The target is a transcription regulator PadR N-terminal domain-containing protein from the Terrabacteria group.

Target sequence: MVDREFFLGFIRIHILYHAQNEPIFGAEIARELGRHCYTITAGTLYPLLHRLQAEGYLESFPRVEQGKQRKYYRTTLKGSEMLNECRKQIRELVDEVLG

Starting nanobody sequence: QVQLVESGGGLVQAGDSLRLSCAASGLVSSIEEMGWFRQAPGREREFVASILWRLGTTYGTDSVKGRFAISRDNAKNTMYLQMNSLKPEDTAVYYCAARAEIGPDRTAIYWGQGTQVTVSS

The two are predicted to dock like this:
């Protein structure tokens, strides 16, 4: 299991990627991360989402579905640029580390 | 579905100001966010500033904080970048970008052709 600092770094990249393709809400984000072996609690996930939004990487909006209001997130232009920078670094890591 | 045309670039001296404009046309009702990126020779394109179209919330990169201001005119479907206290390091081609809805829960990013800003010392 990777250390917490590395773990949160990978989670931020995953969130930006999934929220770029389509809007996604908290419980759905947690399920997607779990499919990639990132078990995350609500107490860790929601502060992370709030920070990404405060830094301008995500925006949020409400949506009512089946009588429930959910807060959806989508990656901004700033977030998409950060994801592109991360893709370049990921490729360099793969080349060096996995060779 | 969205076309973007930048204008307002040029050659100026360090310390000068410029205002860039980006006029959007086509399916402008689909625009969710507009922004500015720049690319200097030999460098990668970088984010400068953006604005969420409906809410008016703005974001900006640290290197231009306090010097550049982004704004919009919804009636003209036009975004502006006011660039004050220009430095030679601001020399770049400036690109307008728009994030727009292209279908249910799907978006795309559209780009303008760019406008050159050159700042002489």

All structures and outcomes here are computed predictions, and none has been checked by experiment.

## Variant 1: positions 32, 34 and 106

Q: Numbering each chain sequentially, what happens when the nanobody takes E32→Q and M34→W in CDR1, plus R106→T in CDR3?

A: The combination is predicted to weaken binding, so the starting design remains the incumbent. E32's salt bridge with target R74 becomes a hydrogen bond, while positions 34 and 106 still only graze target L77 and N21. The lost charge pair may matter, but no mutation is isolated.

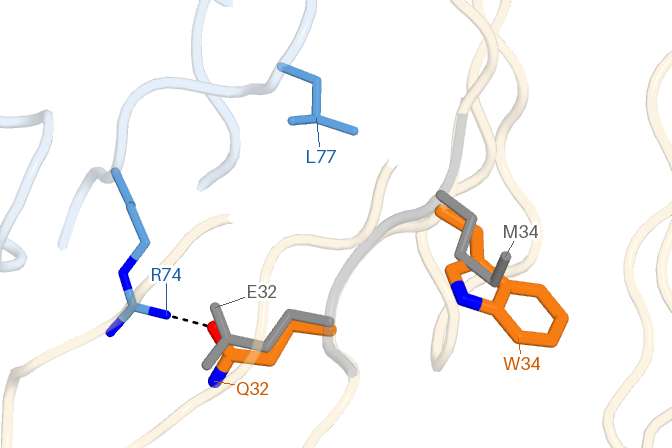
E32→Q and M34→W near target R74 and L77, with old side chains gray, new ones orange and target residues blue. Dashes in these pictures mark polar contacts in a single prediction; the description keeps to bonds found in a majority of the models.

## Variant 2: positions 35, 59 and 107

Q: What about G35→K, Y59→N and T107→G, one in each CDR?

A: These are predicted to diminish binding sharply, and the nanobody cannot be placed reliably. Previously, Y59 rests against target G56, T107 meets target R74, and G35 skims target L77. Lost packing or added bulk could be responsible.

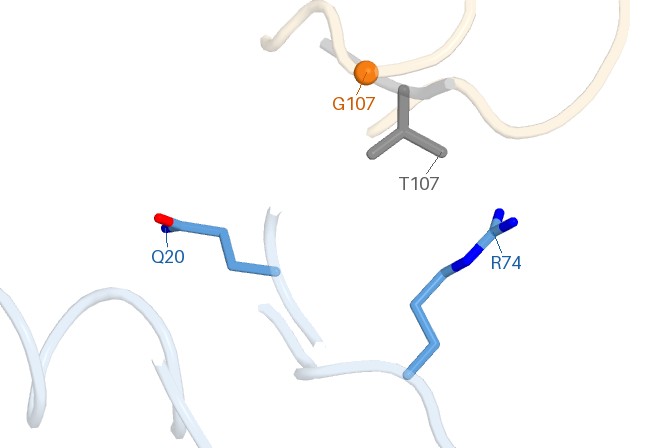
T107→G laid onto the incumbent's pose, with target Q20 and R74.

## Variant 3: position 35

Q: How does G35→R fare alone?

A: It is predicted to weaken binding greatly, leaving the bound arrangement uncertain. Glycine sits at the edge of contact with target L77, and there may be no room for a long, charged side chain.

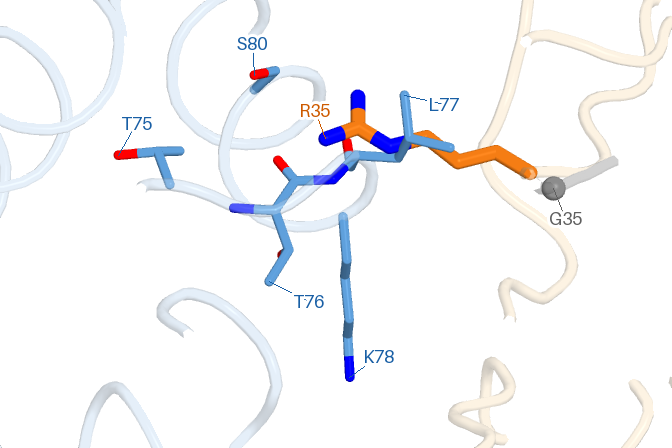
G35→R laid onto the incumbent's pose, with target T75, T76, L77, K78 and S80.

## Variant 4: position 32

Q: What does E32→L do in CDR1?

A: Leucine is predicted to strengthen binding, and this variant becomes the incumbent. Packing replaces the salt bridge to target R74, which now pairs with binder E101 and loses its packing with binder T107. Binder A97 and R99 also settle against target L77 and T76, respectively. Leucine plausibly suits the arginine's hydrocarbon stem while leaving its charged tip available.

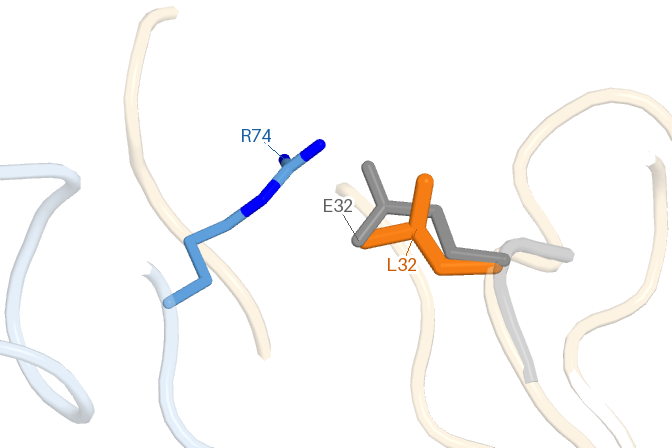
E32→L beside target R74.

## Variant 5: position 52

Q: What follows from L52→K in CDR2?

A: The mutation is predicted to diminish binding substantially, although lysine turns a packing contact with target E59 into a salt bridge. Binder W111 gains contact with target E81, but L32 and E101 lose their hold on target R74, and R99 loses a hydrogen bond to the target's T75 backbone. The losses elsewhere seem to outweigh the new charge pair.

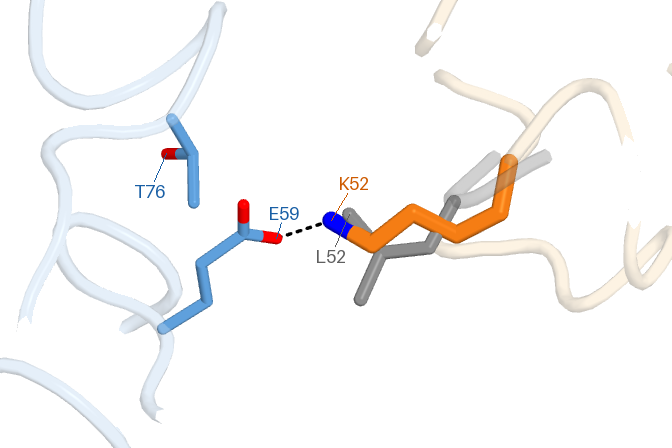
L52→K with target E59 and T76.

## Variant 6: positions 32, 52 and 105

Q: How do L32→N, L52→Y and CDR3's D105→S act together?

A: They are predicted to weaken binding severely, and no dependable complex emerges. In the incumbent, L32 meets target R74, L52 meets target E59, and D105 lies against target P23 while pairing with target R63. Their contributions cannot be separated here.

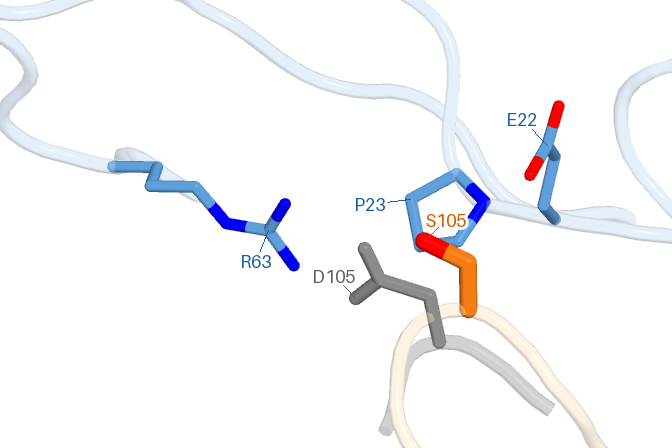
D105→S laid onto the incumbent's pose, with target E22, P23 and R63.

## Variant 7: position 33

Q: What is the effect of E33→M in CDR1?

A: Methionine is predicted to diminish binding greatly, with no trustworthy placement. E33 fits against target T76 and L77 and hydrogen-bonds to the L77 backbone. Methionine offers similar length but probably cannot replace that bond.

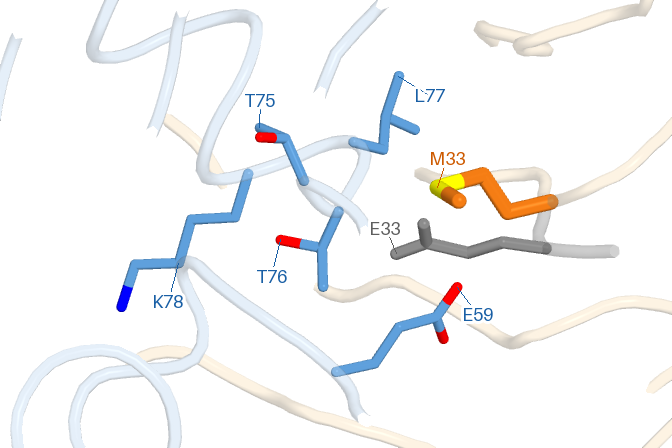
E33→M with target E59 and T75 through K78.

## Variant 8: position 101

Q: What if E101→R reverses a charge in CDR3?

A: The reversal is predicted to weaken binding. The salt bridge with target R74 gives way to neighbouring positive charges, which likely repel.

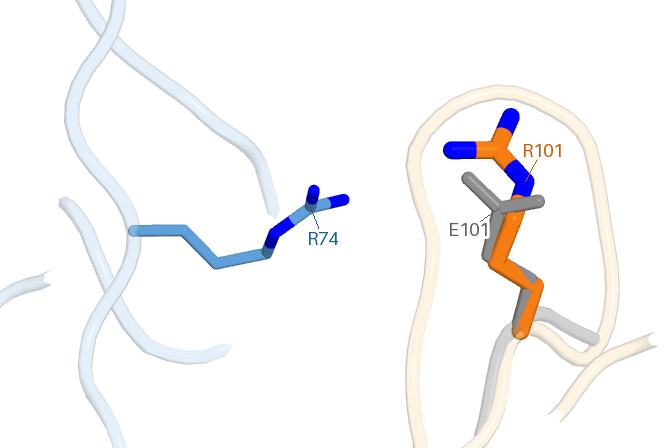
E101→R beside target R74.

## Variant 9: position 99

Q: How does R99→G in CDR3 turn out?

A: It is predicted to diminish binding steeply, leaving the nanobody's position unresolved. Despite lying near the positive target R74, R99 forms a salt bridge with target E59, bonds to the target's T75 backbone and leans on its T76 and L77. Glycine has no side chain to span that surface.

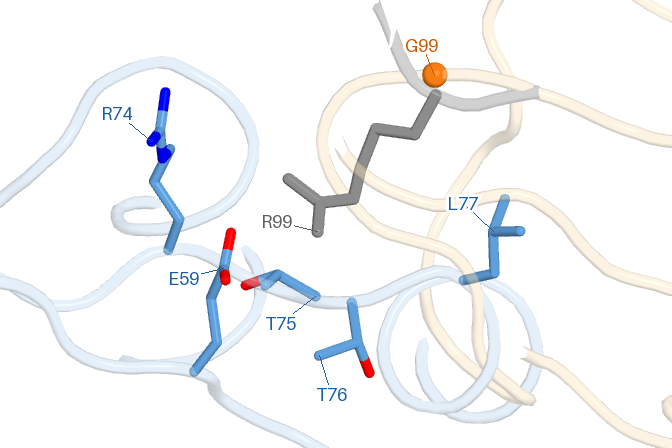
R99→G laid onto the incumbent's pose, with target E59 and R74 through L77.

## Variant 10: position 101

Q: What happens when E101→D keeps the charge on a shorter side chain?

A: Aspartate is predicted to weaken binding. The salt bridge to target R74 fades to a marginal contact, although binder T107 gains a backbone hydrogen bond with target N21. An acid here apparently needs glutamate's reach to form the pair.

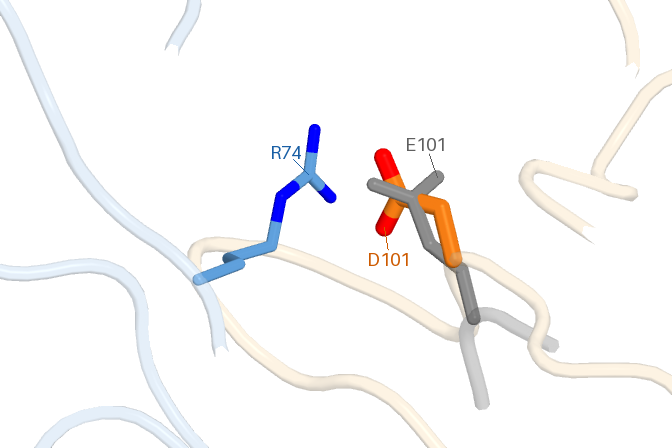
E101→D beside target R74.

## Variant 11: positions 32, 33 and 107

Q: What comes of combining L32→I, E33→K and T107→S?

A: Together they are predicted to diminish binding heavily, and the new contacts cannot be read reliably. Beforehand, L32 lies against target R74, E33 holds target T76 and L77, and T107 only brushes target Q20 and R74. Variant 7 makes losing E33 a plausible cause, though it is not isolated here.

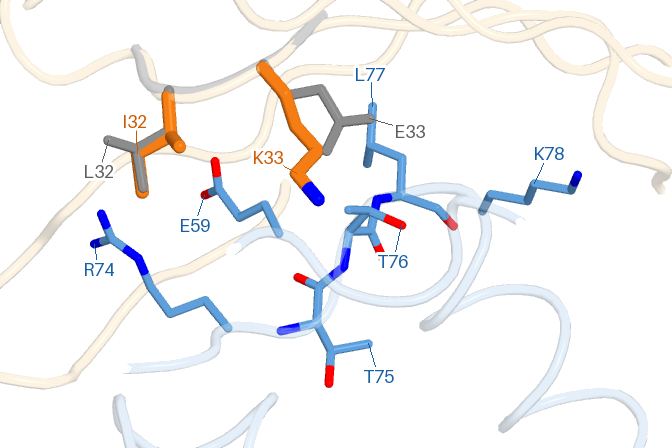
E33→K and L32→I laid onto the incumbent's pose, with target E59 and R74 through K78.

## Variant 12: position 107

Q: What does T107→Q do in CDR3?

A: Glutamine is predicted to boost binding, and it joins L32 in the incumbent. Where threonine only skims target Q20 and R74, glutamine hydrogen-bonds to the target's T75 backbone, while binder R99 gives up its own bond there. The longer polar side chain may be better placed for that job.

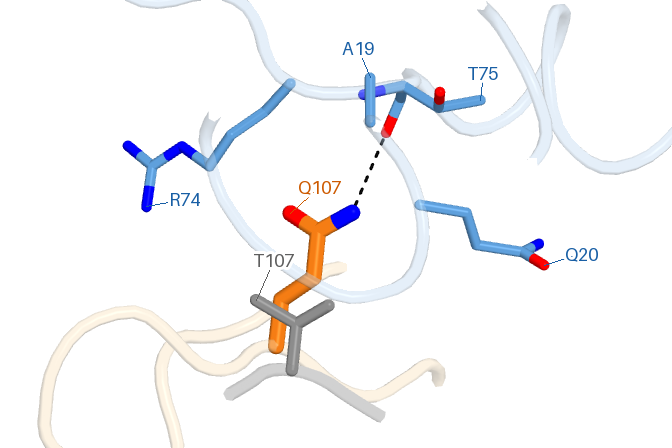
T107→Q with target A19, Q20, R74 and T75.

## Variant 13: positions 101, 102 and 105

Q: How does the design respond to E101→L, I102→V and D105→L in CDR3?

A: The set is predicted to strengthen binding, and all three mutations carry forward. Salt bridges to target R74 and R63 disappear: L101 just grazes the former, while L105 nestles against the latter and target P23. Position 102 has no lasting target contact either way.

Nearby, binder R106 gains packing and a salt bridge with target E22, and Q107 bonds to the target's Q20 backbone. These gains may repay the lost charge pairs, but no single mutation can take the credit.

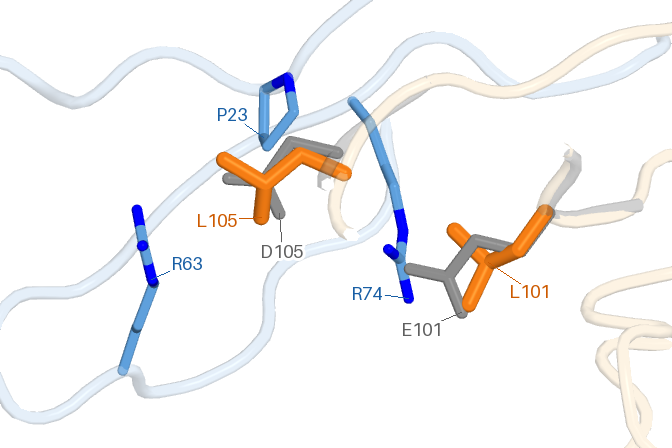
D105→L and E101→L with target P23, R63 and R74.

## Variant 14: position 32

Q: What if L32→A shortens this CDR1 side chain?

A: Shortening it is predicted to diminish binding, so leucine stays. Alanine loses the packing with target R74 and only brushes target E59. Binder L101 moves against that arginine, apparently without making up the difference.

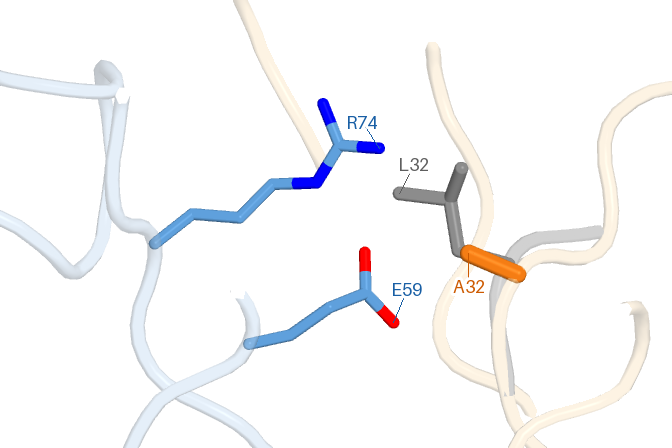
L32→A with target E59 and R74.

## Variant 15: position 101

Q: What does an aromatic ring, through L101→Y, do here?

A: Predicted binding is essentially unchanged, and the incumbent keeps leucine. Tyrosine turns a faint contact with target R74 into a hydrogen bond. The contacts do not explain why this brings no gain.

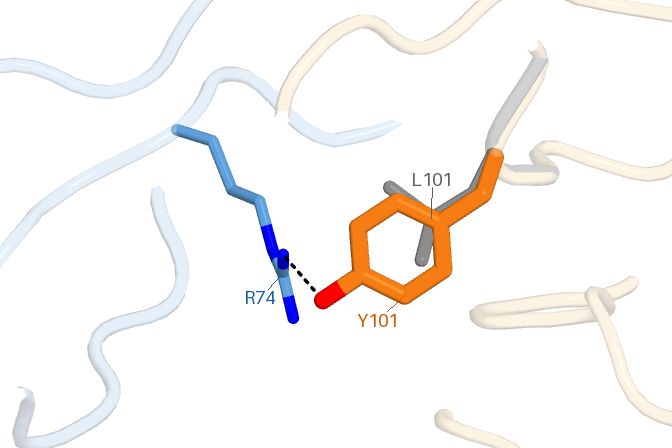
L101→Y beside target R74.

## Variant 16: position 33

Q: How does E33→P fare in CDR1?

A: Proline is predicted to weaken binding drastically, with no settled bound arrangement. It cannot reproduce glutamate's hydrogen bond to the target's L77 backbone, and its ring may distort the loop beside target T76.

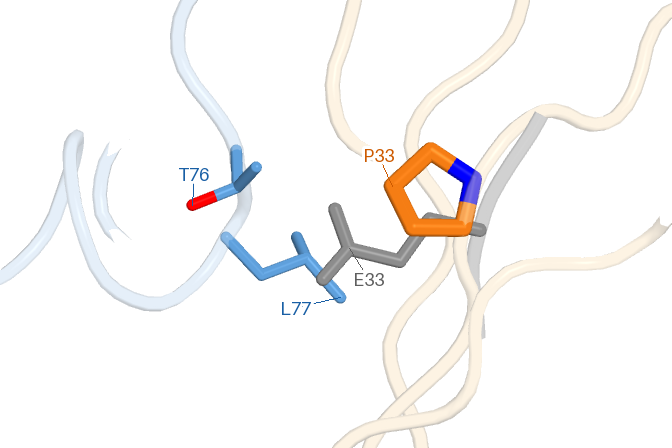
E33→P laid onto the incumbent's pose, with target T76 and L77.

## What the predictions favor

The best design overall is variant 13, whose accumulated E32→L, E101→L, I102→V, D105→L and T107→Q are predicted to strengthen binding greatly over the start, with a confidently modelled interface.

Final sequence: QVQLVESGGGLVQAGDSLRLSCAASGLVSSILEMGWFRQAPGREREFVASILWRLGTTYGTDSVKGRFAISRDNAKNTMYLQMNSLKPEDTAVYYCAARALVGPLRQAIYWGQGTQVTVSS

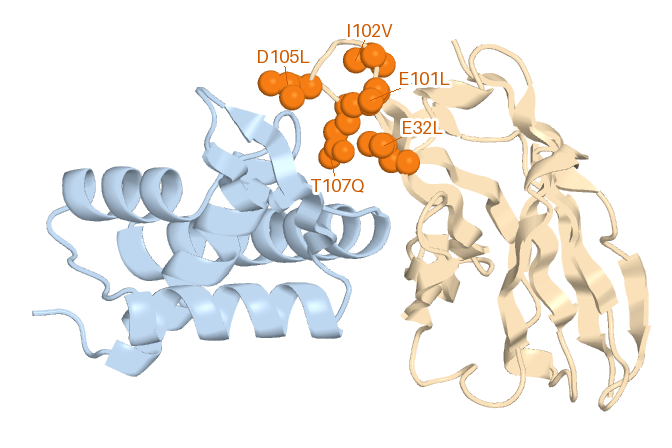
The final complex, with the target pale blue, the binder pale orange and side chains that differ from the start as orange spheres.

The predictions favor a binder that surrounds target L77, here using E33, F37, A97, R99 and I109. Glutamate at 33 reaches the target backbone, arginine at 99 pairs with target E59, and every replacement tried at either is costly. Framework residues F47 and E44 meet target K78/E81 and K88, respectively, though neither is varied.

Around target R74, the preference is for leucine's nonpolar bulk at binder position 32 and a glutamine at 107 that reaches the target backbone. Leucine at 105 against target P23 and R63, with binder R106 pairing with target E22, is favored as part of a combined change. In that setting, position 101 accepts leucine or tyrosine.

The predictions disfavor long positive side chains at binder position 35, lysine at 52, alanine at 32, and exchanging glutamate at 101 for arginine or aspartate. A new salt bridge or hydrogen bond is best judged alongside what happens to the surrounding contacts.